A minibinder for a PhnD/SsuA/transferrin family substrate-binding protein

The binder covers a polar pocket and the adjoining helical surface of its target, a PhnD/SsuA/transferrin family substrate-binding protein from Cyanobacteriota. An acidic loop at the start of the 85-residue binder occupies the pocket, while its first and third helices lie against a mix of aromatic and charged side chains. All structures and binding effects described here are computed, not measured.

Target sequence: MKRRNFLWYSLLLITGCTTATSKFNNNNPTSARPEKLRFAVTDAKELKDLERDYEPFRAVLEEILDIEVEFFPVENYFAATPAMLSGQLDLVWSGASEYLVLSARAKAVPIVGITRPEYYTVIAVRADSGIESVADLKGKTIDVRKEGSTASHLGAIELLMNAGLDPKVDIKTIASKDYSLNPLKTGEADAWSRTSYRYEQALEQEGASEREYPLIARGKPLPSDVLVVSDRLDSKFVEELRSRLLENQDKLTQAILSVATLAFRFQGTQLVPASDTDYDTIREVYRAIGQDDYL

Starting binder: SDDSLNDDVLDEEEELEMMQFMTRRILRRARAAGYISPQQYRVVTTLLDHLEEEGVDEARALMDDFAEVLADVPVISDADAAALQ

Folding the sequences together gives this model.
């Protein structure tokens, strides 16, 4: 018997929490209920990745909806747009920034947010830099790791704007694609923006402390990941779908947290009502950096 | 993927490293909050230390078993974890 079985038995001593499952029996037919939903995830482009990471979630969706849910792999969020418009794709789990494209180009209808309470931006500097606040970054260089990333780039721009800086003219950005503290250490950048847990990891890998690379900013949680549907679906069905998802969130969140790749991303997740205006802050960031062609 | 706007889309090796880092973080917080004993913590972290000797697929399967069991442990926020320090 393998180490896996030993691990399971060892973990059974952890205090278990029993949650009451909501028994949901809805036999009221809704006009135009689809026979199946084709389901994509913007961050999971191959069927094998969907099956590995999203099968528990897909199975709970089928259970709570009493509708077949079939994976529909998409190469990226750009490919999801024509698939939704053509009626080949019904339901998409989208990141917050990818949602802007789906909303603008595919007429995607947001139904439920999948929150990430530990997904927020931090900005670090070298301790000896003389930089003590976000406002001090005027005229400085910030490493945003990768252009367009939600936390490391857009979240950083939001923090700059909140401090009264114009990201087009007051700040120089670079995109090192380096997860380490090296861009700060070498002086290539004056500031470095990442997710909070990437900062913790980078300190650990460097053997450094927060005193050596202090934070000058800590953002709020970024807008939720979002489940969206095709505007071709009947509005009464969409409302039923929204209600069933929210009423069964314990099962859905348990399915998310049962997979290690999702568990680390979605610690503390809740399903919440979603509307298009929840994403207006990210739209303002895109406008402020001159990337409004996709809005 | 290079097309993704999500900060957490990683190659397979980087993803495994992040999963291990985050799992250790969760376990440290659970121990500090009293949801697991020091003995339980030691057993699980010892098993995690040996994951680097496994192939990627086996390591992921063990990490999924951990995630499934830990899904029932109350989540400890960054603020609450700081207060336990």
């Amino acid at each position: 018997m393998k180490r896996r079985n030993f691990l399971w038995y060892s973990l059974l001593l952890i205090t278990g929490c029993t949650t009451a499952t909501s028994k949901f029996n809805n036999n009221n037919p809704t006009s135009a209920r689809p026979e199946k939903l084709r389901f994509a995830v913007t961050d999971a482009k191959e069927l094998k990745d969907l099956e590995r990471d999203y099968e528990p979630f897909r199975a709970v969706l089928e259970e709570i909806l009493d509708i077949e849910v079939e994976f529909f792999p998409v190469e990226n969020y750009f490919a999801a747009t024509p698939a939704m418009l053509s009626g080949q794709l019904d339901l998409v789990w989208s990141g917050a920034s990818e949602y802007l494209v789906l909303s603008a180009r595919a007429k995607a209808v947001p139904i439920v947010g999948i929150t990430r309470p530990e997904y927020y931006t931090v900005i670090a500097v070298r301790a000896d830099s003389g930089i003590e606040s976000v406002a001090d970054l005027k005229g400085k260089t910030i490493d945003v790791r990768k252009e367009g990333s939600t936390a490391s780039h857009l979240g950083a721009i939001e923090l700059l704007m909140n401090a009264g800086l114009d990201p087009k003219v007051d700040i120089k950005t670079i995109a090192s694609k380096d997860y380490s503290l090296n861009p700060l250490k070498t002086g290539e950048a004056d500031a470095w923006s990442r997710t909070s847990y990437r900062y913790e990891q980078a300190l650990e890998q460097e053997g450094a402390s927060e005193r050596e690379y202090p934070l000058i900013a800590r953002g709020k949680p970024l807008p939720s990941d979002v489940l969206v549907v095709s505007d071709r679906l009947d509005s009464k069905f969409v409302e039923e779908l929204r209600s069933r998802l929210l009423e069964n969130q314990d099962k859905l969140t348990q399915a998310i947290l049962s997979v290690a790749t999702l568990a680390f991303r979605f610690q503390g997740t809740q399903l919440v009502p979603a509307s298009d205006t929840d994403y207006d802050t990210i739209r303002e960031v895109y406008r402020a950096i001159g990337q409004d062609d996709y809005l | 993927s290079d097309d993704s706007l999500n900060d957490d889309v990683l190659d397979e090796e980087e993803e495994l490293e992040m999963m291990q880092f985050m799992t250790r973080r969760i376990l440290r917080r659970a121990r500090a909050a009293g949801y697991i004993s020091p003995q339980q913590y030691r057993v699980v972290t010892t098993l995690l230390d040996h994951l680097e000797e496994e192939g990627v697929d086996e390591a992921r399967a063990l990490m999924d078993d951990f995630a499934e069991v830990l899904a029932d442990v109350p989540v400890i926020s960054d603020a609450d974890a700081a207060a336990l320090q």

Each mutant is made from, and compared with, the incumbent, the best design so far. Substitutions are always in the binder, and carry forward only when a mutant becomes the incumbent.

1. T23A/I26L alters the first helix, where T23 has no steady partner and I26 rests on target Q267. The mutant is predicted to bind better and becomes the incumbent. A23 makes no steady contact and L26 only grazes Q267, but binder R25 now packs against target E200, and binder R29 forms a salt bridge to it. The benefit may be indirect, through the seating of the helix.

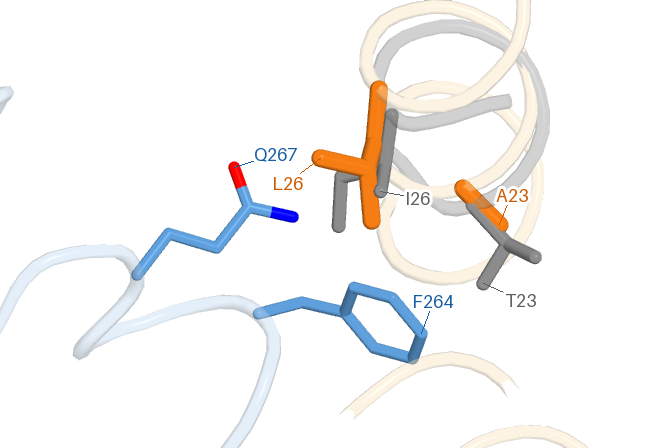
I26L and T23A near target F264 and Q267, with old side chains gray, new ones orange and target residues blue. Here and below, any dashes link polar atoms that lie close in one sampled model; only those that persist from model to model count as bonds in the text.

2. In V9I/M18Q, the old valine brushes target D43 and R265, and the methionine lies across target Y197, R198 and Q201. The modelled interface deteriorates. I9 packs against D43, but Q18 keeps only Y197, suggesting that a polar amide covers this patch less well than methionine.

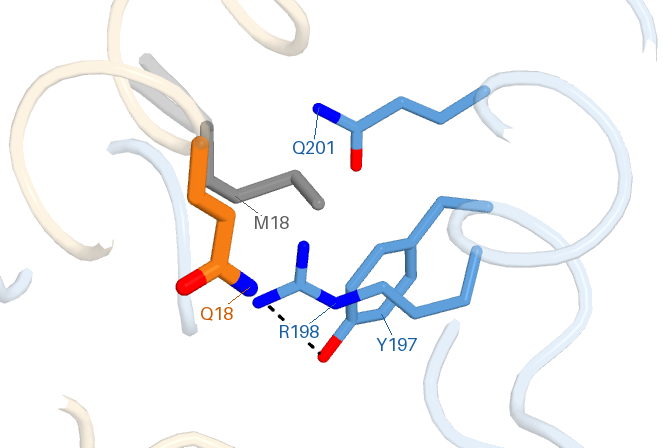
M18Q with target Y197, R198 and Q201.

3. L26I/V75E restores isoleucine beside target Q267 and replaces a loop valine resting on target Q267 and G268. The mutant ranks far lower. I26 packs against target F264 and Q267, while E75 scarcely reaches Q267. Lost packing at position 75, and added negative charge near target E118, are plausible causes.

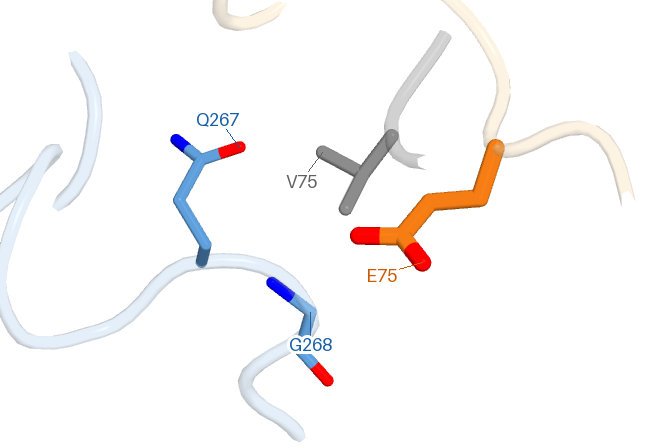
V75E with target Q267 and G268, the old binder laid onto the new pose.

4. E17A/A71D changes a glutamate that skims target Q201 and Q205 and a third-helix alanine seated on target L257. The modelled interaction gets much weaker. A17 still skims Q201 and D71 still meets L257, while binder R25 and R29 loosen their hold on target E200. Pressing a short, charged side chain against leucine is probably costly.

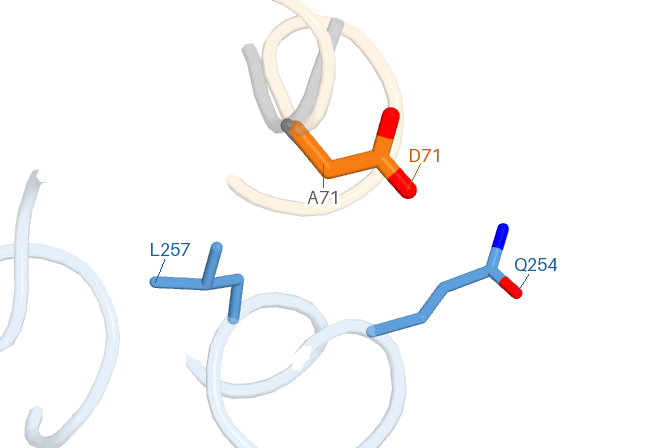
A71D with target Q254 and L257.

5. E15Q/M19I concerns the first helix, where E15 pairs with target R265 and M19 contacts target A260, T261 and F264. By the score, the mutant is far inferior. I19 keeps the same partners, but Q15 forfeits the salt bridge, making the missing charge the likelier explanation.

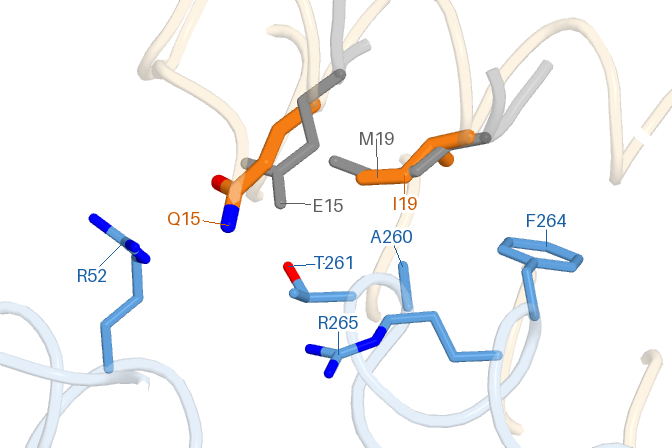
M19I and E15Q with target R52, A260, T261, F264 and R265.

6. A71I/V75H enlarges the alanine on target L257 and the valine on target Q267 and G268. The modelled interface improves, and this mutant is the new incumbent. I71 spans target Q254, L257 and S258, while H75 keeps the valine's partners and hydrogen-bonds to target E118. Either the wider packing or the new polar bond could be responsible.

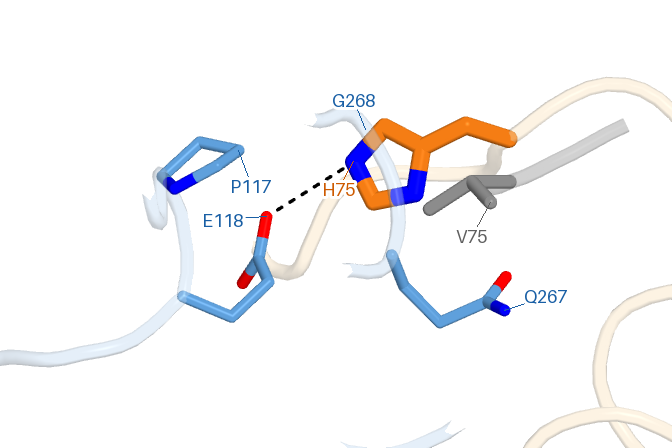
V75H with target P117, E118, Q267 and G268.

7. F21V/R60W replaces a ring lying on target Y197, E200, Q201 and E204, and an arginine that bonds to target D53 and T261 beside the like-charged R52. Predicted binding is far worse. No reliable pose emerges, so new contacts cannot be read; losing either the ring's broad cover or the arginine's bonds may be to blame.

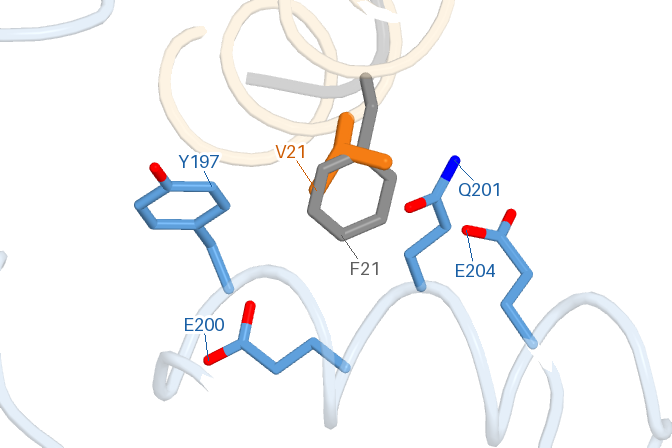
F21V with target Y197, E200, Q201 and E204.

8. In S1D/E17K, the serine has no steady partner and the glutamate just reaches target Q201. The mutant ranks about level, and the incumbent stays. D1 brushes target K45, binder D2 forms a salt bridge to it, and K17 still grazes Q201. Such peripheral positions seem to tolerate changes of charge.

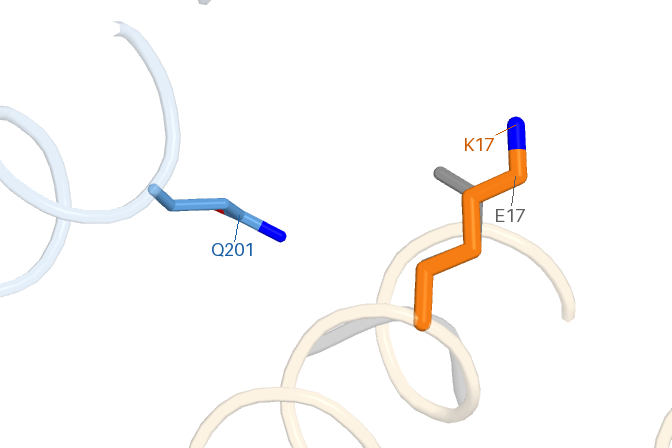
E17K with target Q201.

9. R25V/R28E replaces first-helix arginines that form salt bridges to target E200 and E204, respectively. The mutant ranks far lower and cannot be placed with confidence. Removing one positive charge and reversing another probably spoils the match to this acidic stretch.

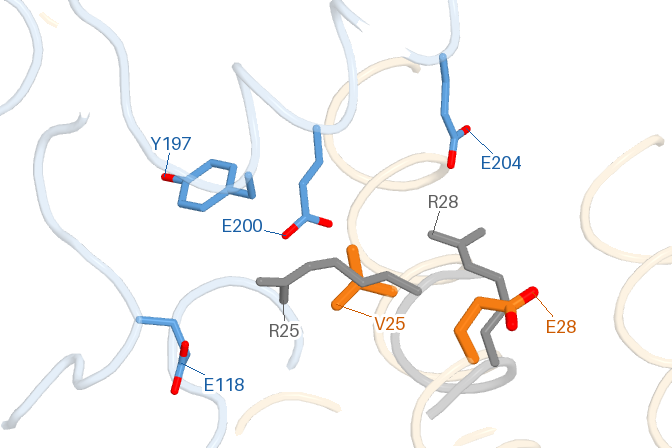
R25V and R28E with target E118, Y197, E200 and E204, the mutant laid onto the earlier design's pose.

10. S4T/M18L changes a serine whose backbone bonds to target K146 and the methionine on target Y197 and R198. Predicted binding is essentially unchanged, and neither substitution is kept. T4 packs against K146 and L18 retains only Y197. Hydrogen bonds are both gained and lost along the binder's opening loop, perhaps cancelling out.

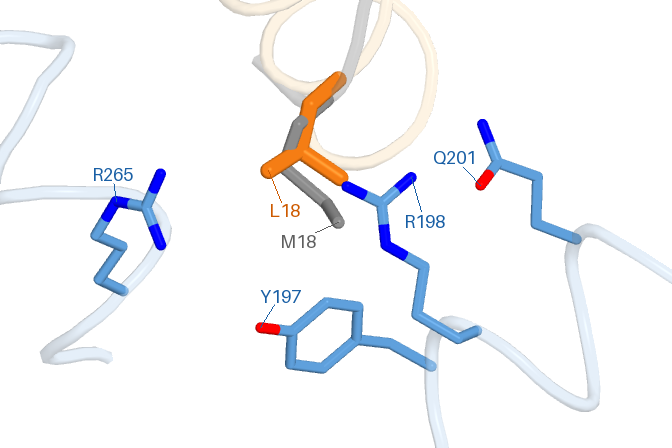
M18L with target Y197, R198, Q201 and R265.

11. D65Y/I71K acts on the third helix, where D65 touches target W8 and I71 covers target Q254, L257 and S258. By the score the two designs are comparable, so the incumbent remains. Y65 has no steady partner, while K71 holds Q254 and L257. Unlike aspartate, lysine may offer a hydrocarbon stem while keeping its charge in water.

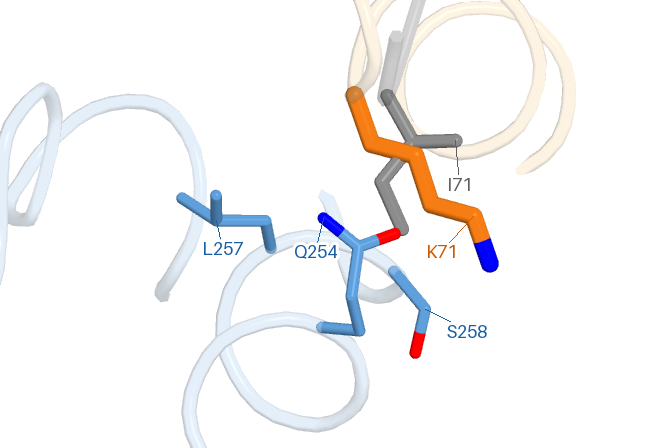
I71K with target Q254, L257 and S258.

12. R60N/D72S replaces the arginine bonded to target D53 and T261 and an aspartate lightly touching target T15, G16 and Q254. The modelled interface deteriorates sharply. The binder shifts, N60 lands on target F6, S72 grazes target L13, and binder D8 and E15 lose their bonds to target R265. R60 may help hold the whole binder in register.

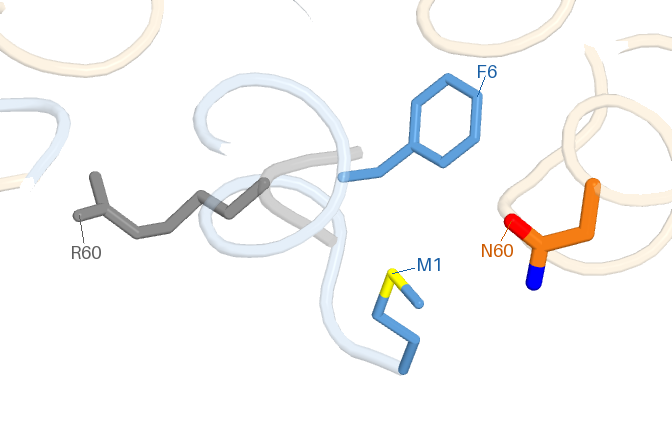
R60N with target M1 and F6, the old binder laid onto the new pose.

13. S1D/F66I changes the unengaged first residue and a phenylalanine contacting target W8 and F264. The mutant ranks higher and takes over as incumbent. Neither new residue has a steady partner, and some packing elsewhere disappears, including binder D65 on target W8. The contacts do not explain the gain.

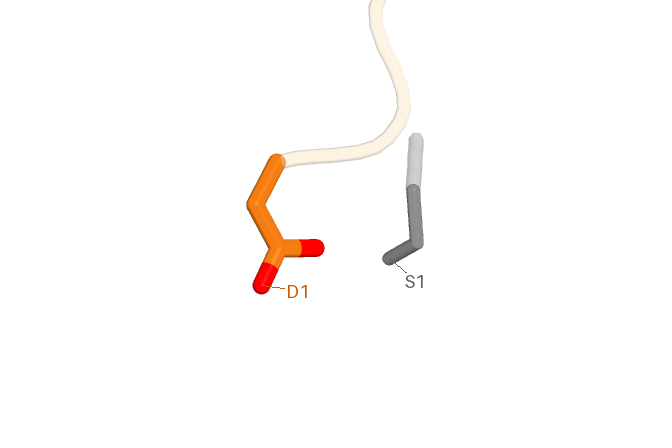
S1D, the old binder laid onto the new pose, with no target residue close enough to draw.

14. In A32I/D64N, the alanine has no steady contact and the aspartate hydrogen-bonds to the backbone of target A260. The modelled interaction is about as strong as before, and the incumbent stands. I32 stays unengaged and N64 preserves the bond, which apparently needs no charge.

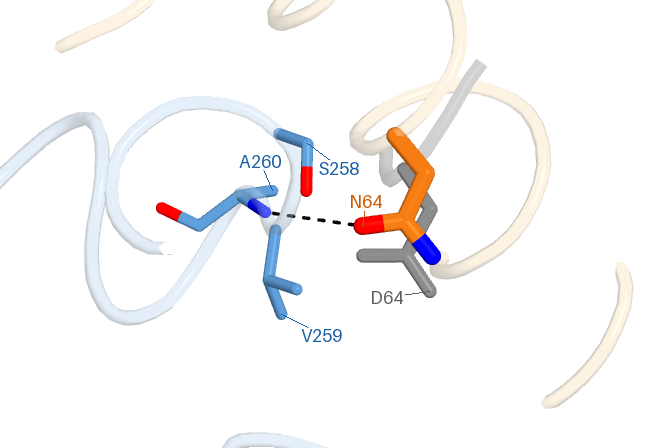
D64N with target S258, V259 and A260.

15. M63Q/I76L replaces a methionine packed against target F264 and an isoleucine at the edge of target E118. The mutant is predicted to bind much worse. The pose moves, bringing Q63 to target F6 and L76 to target T15, and binder R60 loses its bond to target T261. Glutamine is probably a poor substitute for nonpolar cover on F264.

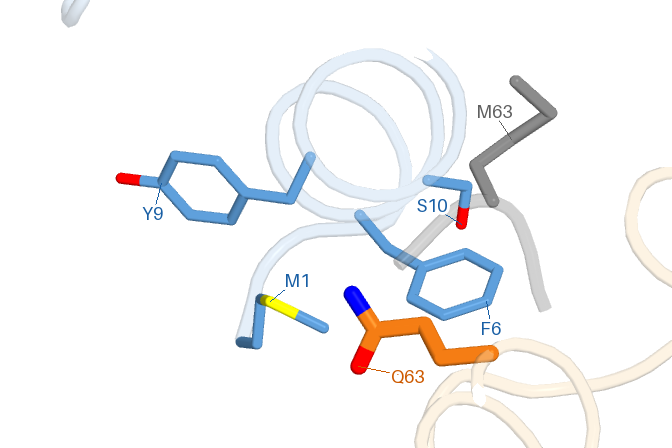
M63Q with target M1, F6, Y9 and S10, the old binder laid onto the new pose.

16. L10W/R60S changes a loop leucine on target Y179 and R198, along with the arginine linked to target D53 and T261. The mutant is inferior by the score. W10 instead hydrogen-bonds to target Y197 and leans on target R265, which loses its salt bridge to binder E15; S60 has no steady partner. Both the intruding ring and the missing arginine may contribute.

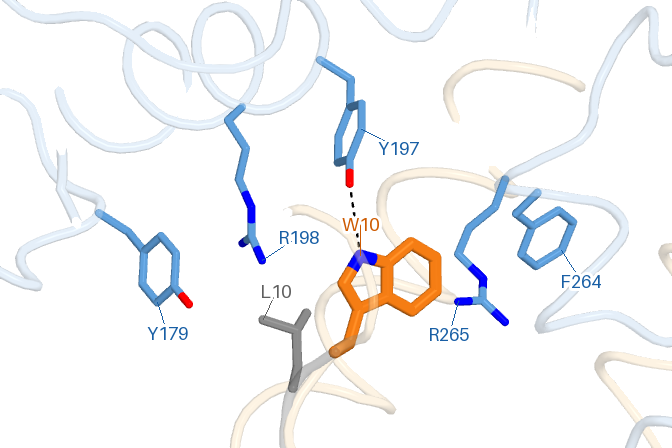
L10W with target Y179, Y197, R198, F264 and R265.

17. M19W/R60Q replaces the methionine on target A260, T261 and F264, and the arginine that reaches target D53 and T261. The modelled interaction becomes far weaker. W19 keeps A260 and F264, Q60 makes no steady contact, and binder M63, D64 and I71 each lose a contact. Tryptophan's bulk, the absent arginine or both may loosen the third helix.

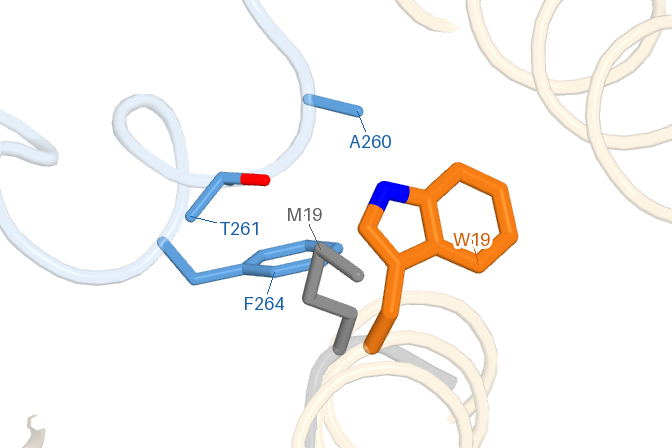
M19W with target A260, T261 and F264.

The best design is mutant 13, which carries S1D/T23A/I26L/F66I/A71I/V75H. It ranks far higher than the starting binder, and its interface is predicted with confidence.

Final binder: DDDSLNDDVLDEEEELEMMQFMARRLLRRARAAGYISPQQYRVVTTLLDHLEEEGVDEARALMDDIAEVLIDVPHISDADAAALQ

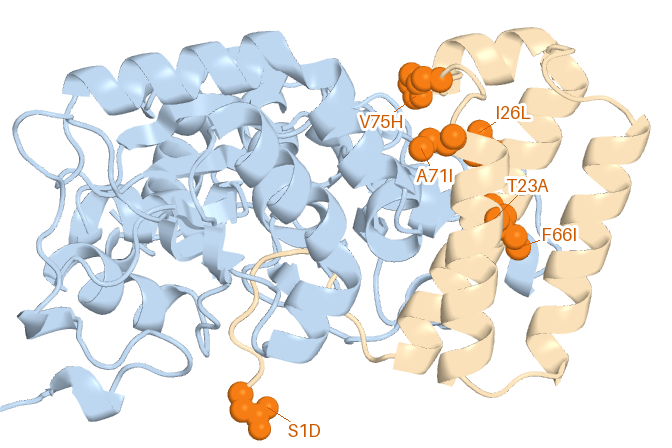
The final complex, with the target pale blue, the binder pale orange and side chains that differ from the start as orange spheres.

The favored models keep the acidic loop in the pocket: binder L5 packs against target Y77, and binder D7 and D8 pair with target R145 and R116, respectively. These positions are never substituted, so their importance is inferred from contacts alone.

Along the helices, the predictions favor complementary charges: binder E15 opposite target R265, binder R25, R28 and R29 opposite target E200 and E204, and binder R60 opposite target D53. They also favor nonpolar cover from binder positions 18, 19, 21, 22 and 63 around target Y197, Q201 and F264, a side chain with ample hydrocarbon at 71, and histidine at 75 to meet target E118.

Because the substitutions come in pairs, individual blame remains an inference. Even so, the predictions argue against removing the binder's paired charges, shrinking F21, placing glutamine at 18 or 63, introducing tryptophan at 10 or 19, or putting an acid at 71 or 75.